A tryptophan on one of the target's strands, flanked by a tyrosine and an alanine, marked the site where the tip of a 67-residue minibinder's tail came to rest. The target was a ribosomal protein S18 acetylase RimI-like enzyme. All structures here were computed, so every effect on binding is a prediction rather than a measurement.

Target sequence: MKIRPYQASDWARICAIHDAARMEELQAAALPHAFLPLQVAAQREGLFDYRVQVAERDGYLAGFVADDGQELAWLYVDPASRRRGVGKALVAAVQTANPGGLSLELLEGNAAALAFYLTCGFVETGIQGGRMPGNESFAVRVHVLHWAGNTC

Starting binder: RKYTRFDKGEYKEDSEEVEEFQEEFIKLNEKMQKFMKEDPDDEEAYEILAEMYEELYEEYEEFLKEQ

Predicted structure:
Amino acid sequence: MKIRPYQASDWARICAIHDAARMEELQAAALPHAFLPLQVAAQREGLFDYRVQVAERDGYLAGFVADDGQELAWLYVDPASRRRGVGKALVAAVQTANPGGLSLELLEGNAAALAFYLTCGFVETGIQGGRMPGNESFAVRVHVLHWAGNTC
Amino acid sequence: RKYTRFDKGEYKEDSEEVEEFQEEFIKLNEKMQKFMKEDPDDEEAYEILAEMYEELYEEYEEFLKEQ
């Protein structure tokens, strides 16, 4: 499995991955009505202001991740590729690039994602109120997680 | 995704006007989800829905500035 930079030819595939995985994420948080397809969300939230990397296996894109050196802001794995180490490989690539530490937020109610990030070495620092990006009339609650990095 | 970032225009407690905007966003979301099920490859329809969303979003932002 190869982690590599996003290329413009990947666009249609990361849209498909995001739209399937985000819907599941929102359903777990009881917010399916706040869904936005990546075509809208990427522009609204500035996906490409981040460093975007993709996971490729035998020419098949299985997931993508985005970070800005301080936050791991986007992580989506194709639901058909779950439990194959794709998410962990993507997180590890971001952690290797950012040994000083990372933060992230995840919707309350998404117990599977919380458990996953704990296995990646993140710890929960709290639960906070926030707003759904692109749908800010909807309030949310999020787990706030932090990874301390490899610096001592 | 970044949920805890908010601008000076921030969030307000729910009001009847905020609830009306929420209903409009829900209606648009239902159209987007229906379209994704029925004709996921129709790029023109996605562009129309994205424009409708941007207009609604701008109306909501303008409402917040007036509060």

That tryptophan was Trp74. The binder's Arg1 packed against it and formed a salt bridge with the target's Glu45, while the binder's two helices lay across the target's loops around His33 and Ser137.

Trial 1 made Y3Q+R5L+Y46F. The binder's Tyr3 had hydrogen-bonded to the target's Arg22 and packed against Leu107, Met132, Pro133, Val140 and Val142. Binder Arg5 had grazed target Tyr50, and binder Tyr46 had rested on target Pro37 and Gln39. With these mutations, predicted recognition of the target deteriorated sharply, and the starting design was kept. No reliable pose emerged. Polar glutamine may have suited Tyr3's hydrophobic surroundings poorly, but the three effects could not be separated.

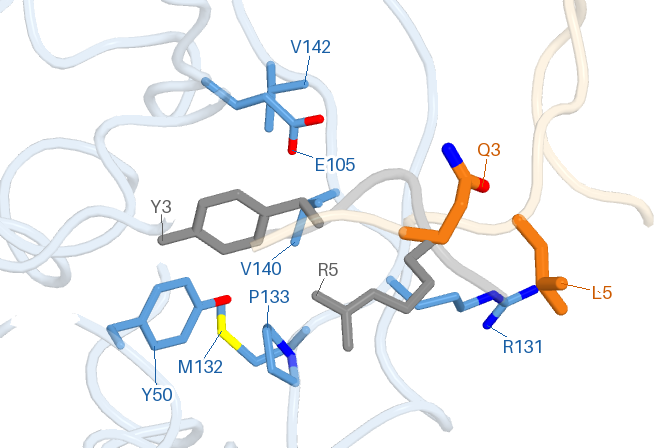
Y3Q and R5L laid onto the earlier pose near target Tyr50, Glu105 and Val142, with old side chains gray, new ones orange and target residues blue. Dashes in these pictures mark polar contacts in a single prediction; the text counts only contacts that most of the models share.

Trial 2, Y3L+F6Y, changed the same tyrosine along with the binder's Phe6, which had no steady target contact. As a result, predicted affinity rose greatly, and this became the best design so far. The pose shifted: Leu3 packed on the target's Glu105, Gly130 and Val142, Tyr6 reached Arg131, and the binder's Gln22 and Phe25 met target His33. A smaller hydrophobic residue perhaps let the binder settle differently, though neither mutation was tested alone.

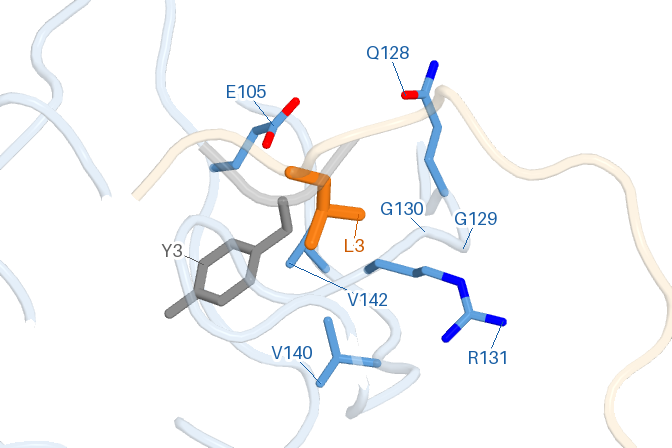
Y3L beside target Glu105, Gly130 and Val142.

Trial 3 was Y57F, in the second helix. The binder's Tyr57 had packed on the target's Arg44 and Asn135 and hydrogen-bonded to the Glu136 backbone. The mutation appeared to boost modelled binding and was carried forward. Phe57 gave up the hydrogen bond, kept both packing partners and added target Leu36, suggesting that nonpolar packing was worth more here than the hydroxyl.

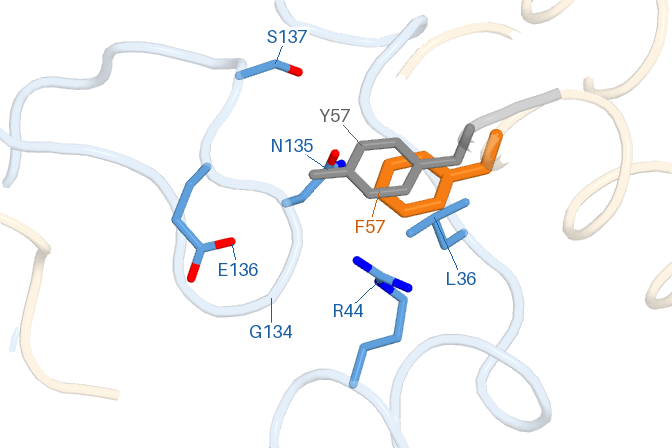
Y57F among target Leu36, Arg44, Asn135 and Glu136.

Trial 4 made N29G in the first helix, where the binder's Asn29 had packed on the target's Met23 and Phe35 and hydrogen-bonded to the Pro32 backbone. Recognition was predicted to deteriorate severely, so the mutation was dropped. The variant could not be placed with confidence. Glycine has no side chain to make those contacts, and it may also have loosened the helix.

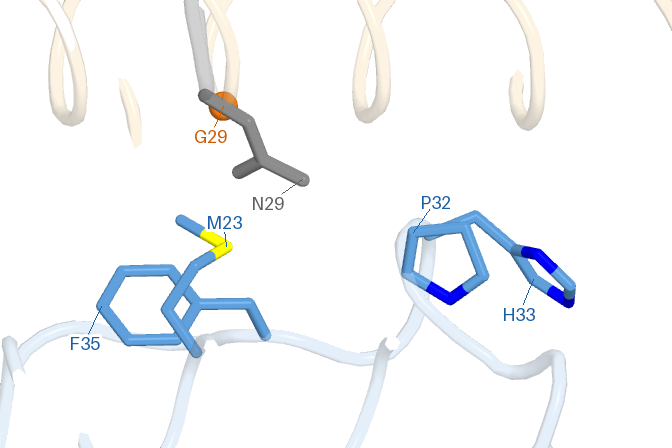
N29G near target Met23, Pro32, His33 and Phe35.

Trial 5 was L3V+Y6D. In the best design so far, the binder's Leu3 touched the target's Gly130 and Val142, and Tyr6 also touched Gly130. Computed affinity fell steeply, and the pair was discarded. Val3 retained both contacts and added Val140, whereas Asp6 only brushed Arg131. Losing the aromatic ring was a plausible cause, although valine's shorter, branched shape could also have mattered.

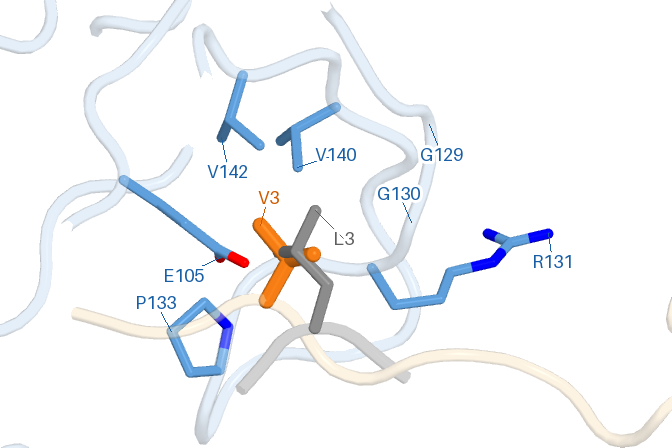
L3V beside target Gly130, Val140 and Val142.

Trial 6 combined I26L+M36L+E47Q. The binder's Ile26 had packed on target Pro32 and His33, its Met36 on Asp19 and Ala20, and its Glu47 had just reached Gln39. The set appeared to strengthen predicted binding and joined the best design so far. Leu26 kept the same partners, Leu36 added the target's Ala16, and Gln47 hydrogen-bonded to Gln39. Either the extra nonpolar packing or the amide pairing could have helped.

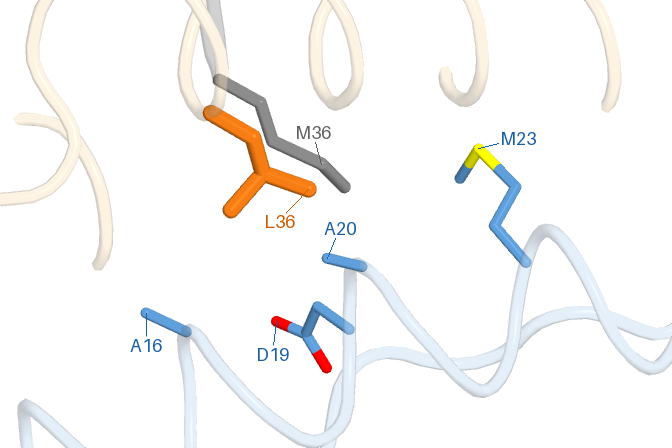
M36L against target Ala16, Asp19 and Ala20.

Trial 7 made A50V+Y53F. The binder's Ala50 had sat against the target's Gln39, and its Tyr53 against Phe35 and Pro37. Modelled recognition became much poorer, and neither mutation was kept. Val50 added a contact with Pro37 and Phe53 retained its partners, but binder residues 36, 43 and 46 each lost a contact. That hinted at a disturbed fit without identifying the cause.

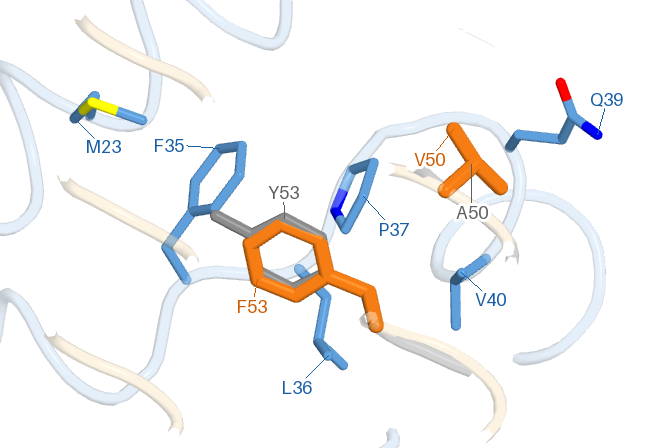
A50V and Y53F near target Phe35, Pro37 and Gln39.

Trial 8, E19Q+K27E, changed two binder residues with no steady target contact. Predicted affinity held about level, and the best design so far stayed in place. Neither replacement engaged the target, which probably explained why the charge changes mattered so little.

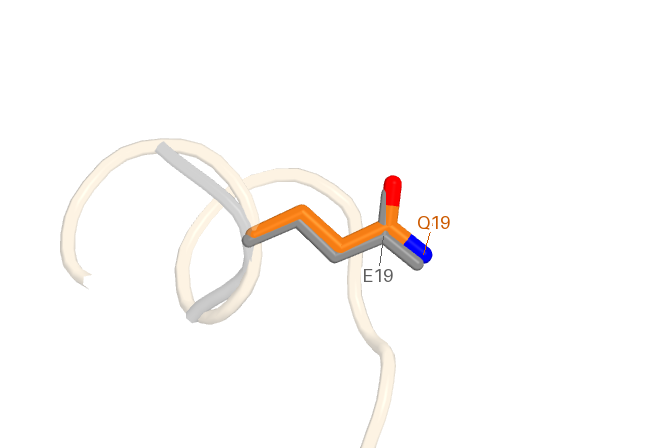
E19Q, with no target residue close enough to be drawn.

Trial 9 was T4R+N29A. The binder's Thr4 had made a backbone-to-backbone hydrogen bond with target Arg131 and packed on Glu136, while Asn29 held target Met23, Pro32 and Phe35. The pair appeared to compromise computed binding badly and was set aside. Arg4 gained a salt bridge to Glu136, but Ala29 touched only Phe35. Given the glycine result, losing the asparagine was the likelier problem.

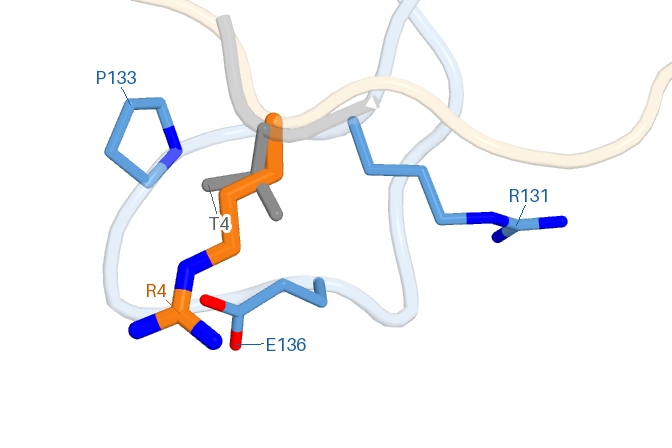
T4R near target Arg131, Pro133 and Glu136.

Trial 10 made Q22I+Y53F+E54I. The binder's Gln22 had packed on target His33, its Tyr53 on Phe35 and Pro37, and its Glu54 had skimmed Val40. Recognition was predicted to worsen, and the set was not adopted. Ile22 stayed on His33, Phe53 added target Leu36, and Ile54 packed on Val40, while binder Tyr60 lost its hydrogen bond to target Ser137. The added hydrophobic contact evidently did not make up for whatever was lost.

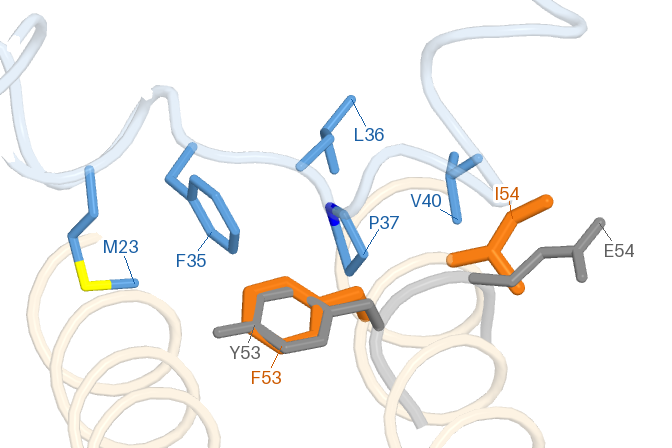
Y53F and E54I near target Phe35, Leu36, Pro37 and Val40.

Trial 11 isolated Y53F, at the tyrosine resting on the target's Phe35 and Pro37. Predicted affinity dropped sharply, so the tyrosine stayed. Phe53 packed on the same two residues, and the contacts did not explain the loss. Removing a hydroxyl had been favorable at position 57, but that did not generalize even one helical turn away.

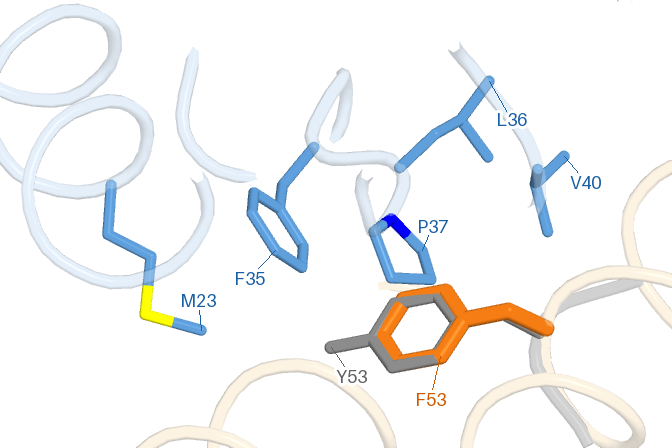
Y53F beside target Phe35 and Pro37.

Trial 12, E19Q+Y53F, paired that change over target Phe35 and Pro37 with one at the binder's non-contacting Glu19. Modelled binding appeared greatly weakened, and the variant was dropped. Gln19 touched nothing steadily, Phe53 kept its partners, and binder residues 29, 32 and 36 each lost a contact. Y53F alone was probably enough to account for the result.

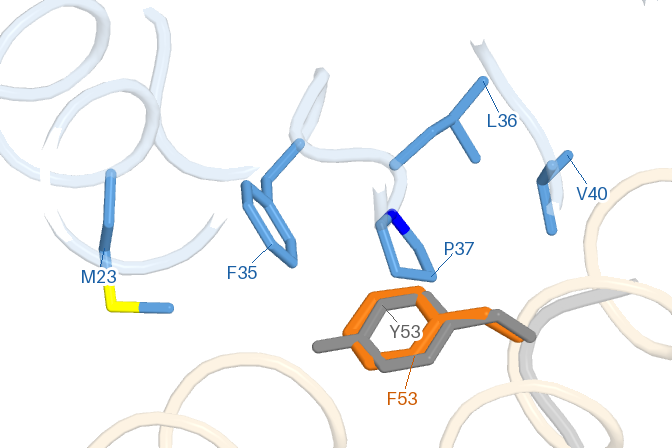
Y53F near target Met23, Phe35 and Pro37.

Trial 13 was Q22S, at the binder glutamine lying against target His33. Predicted recognition deteriorated markedly, and Gln22 was retained. No dependable pose was found. Serine may have been too short to cover the histidine, and it is also a poorer helix former.

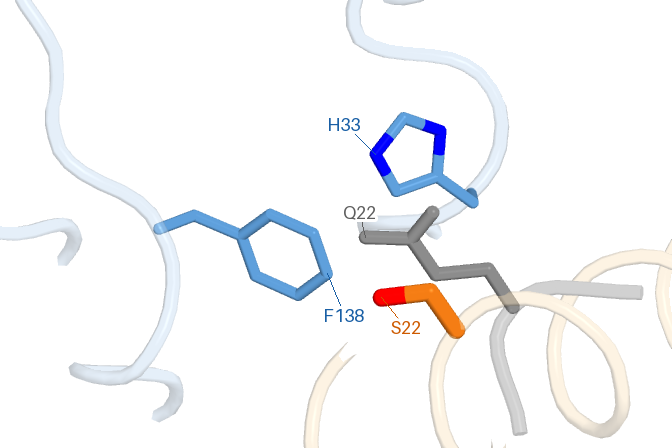
Q22S near target His33 and Phe138.

Trial 14 tested N29A alone, replacing the side chain that held the target's Met23, Phe35 and Pro32 backbone. Computed affinity decreased greatly, leaving the best design so far unchanged. Ala29 touched only Met23, and the hydrogen bond was gone. Since alanine favors helices, the losses with both alanine and glycine pointed to asparagine's contacts rather than helix stability alone.

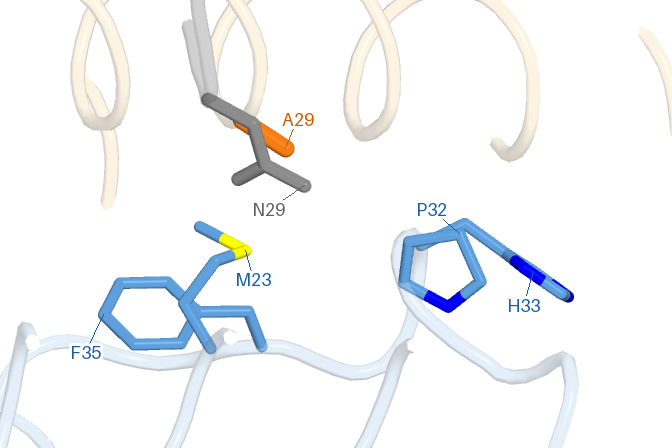
N29A among target Met23, Pro32, His33 and Phe35.

Trial 15 combined T4R+Y53F+Y60K. The binder's Thr4 had contacted target Arg131 and Glu136, its Tyr53 Phe35 and Pro37, and its Tyr60 had both packed on and hydrogen-bonded to Ser137. The set appeared to harm predicted binding severely and was discarded. Arg4 kept only the backbone bond, Phe53 its packing and Lys60 only the hydrogen bond, while binder Glu61 lost its salt bridge to target Arg44. With Y53F present, the other two mutations could not be judged.

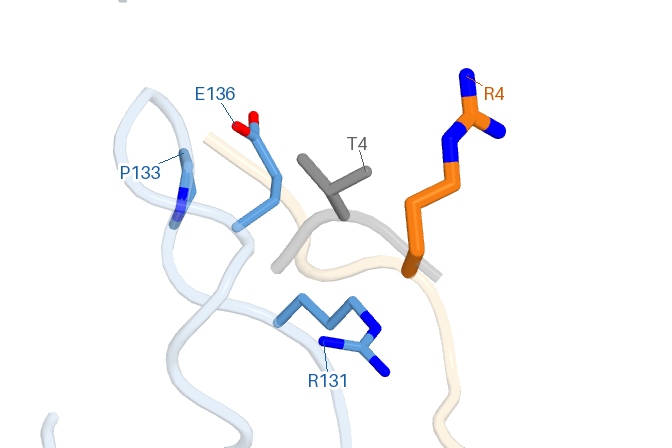
T4R beside target Arg131, Pro133 and Glu136.

Trial 16 made T4R+E23D, changing the threonine next to target Arg131 and Glu136 and the binder's non-contacting Glu23. Recognition was predicted to remain about the same, and the pair was not taken up. Arg4 made only glancing contact with Arg131, Asp23 engaged nothing, and binder Asp7 gained a salt bridge to Arg131. This suggested that T4R had not driven the earlier losses.

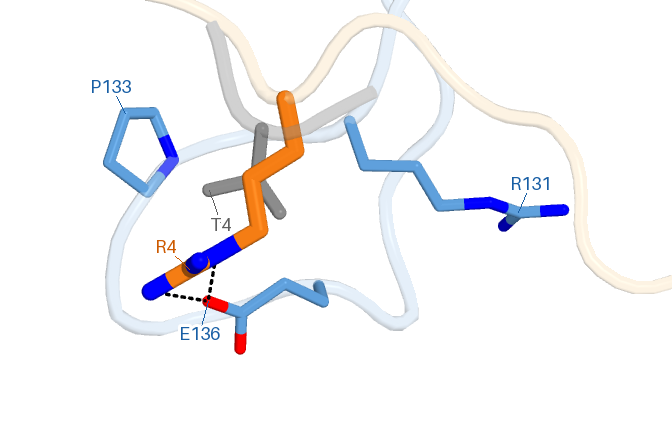
T4R with target Arg131, Pro133 and Glu136.

The best design overall came from trial 6 and carried Y3L+F6Y+I26L+M36L+E47Q+Y57F. It had a confidently modelled interface and was predicted to bind far better than the starting design.

Final binder: RKLTRYDKGEYKEDSEEVEEFQEEFLKLNEKMQKFLKEDPDDEEAYQILAEMYEELFEEYEEFLKEQ

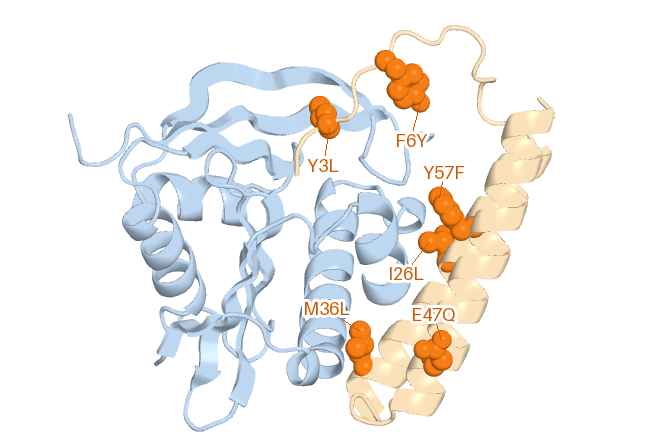
The final complex, with the target pale blue, the binder pale orange and side chains that differ from the start as orange spheres.

For this target, the predictions favored a binder tail with Leu3 against the target's Gly130 and Val142 and Tyr6 against Arg131, a combination supported only as a pair. Arg1, by target Trp74 and Glu45, and Tyr46, by Asp19 and Gln39, were also well connected, though neither was tested alone.

The clearest preferences were in the binder's helices: glutamine rather than serine at 22 against target His33, asparagine at 29 to reach the Pro32 backbone, tyrosine at 53 over Phe35 and Pro37, and phenylalanine at 57 between Leu36 and Arg44. Leucines at 26 and 36 and glutamine at 47 were favored as a group. Binder positions 4, 19, 23 and 27 seemed tolerant of the changes tried. The predictions argued against shrinking residue 22 or 29, removing Tyr53's hydroxyl, or combining valine at 3 with aspartate at 6.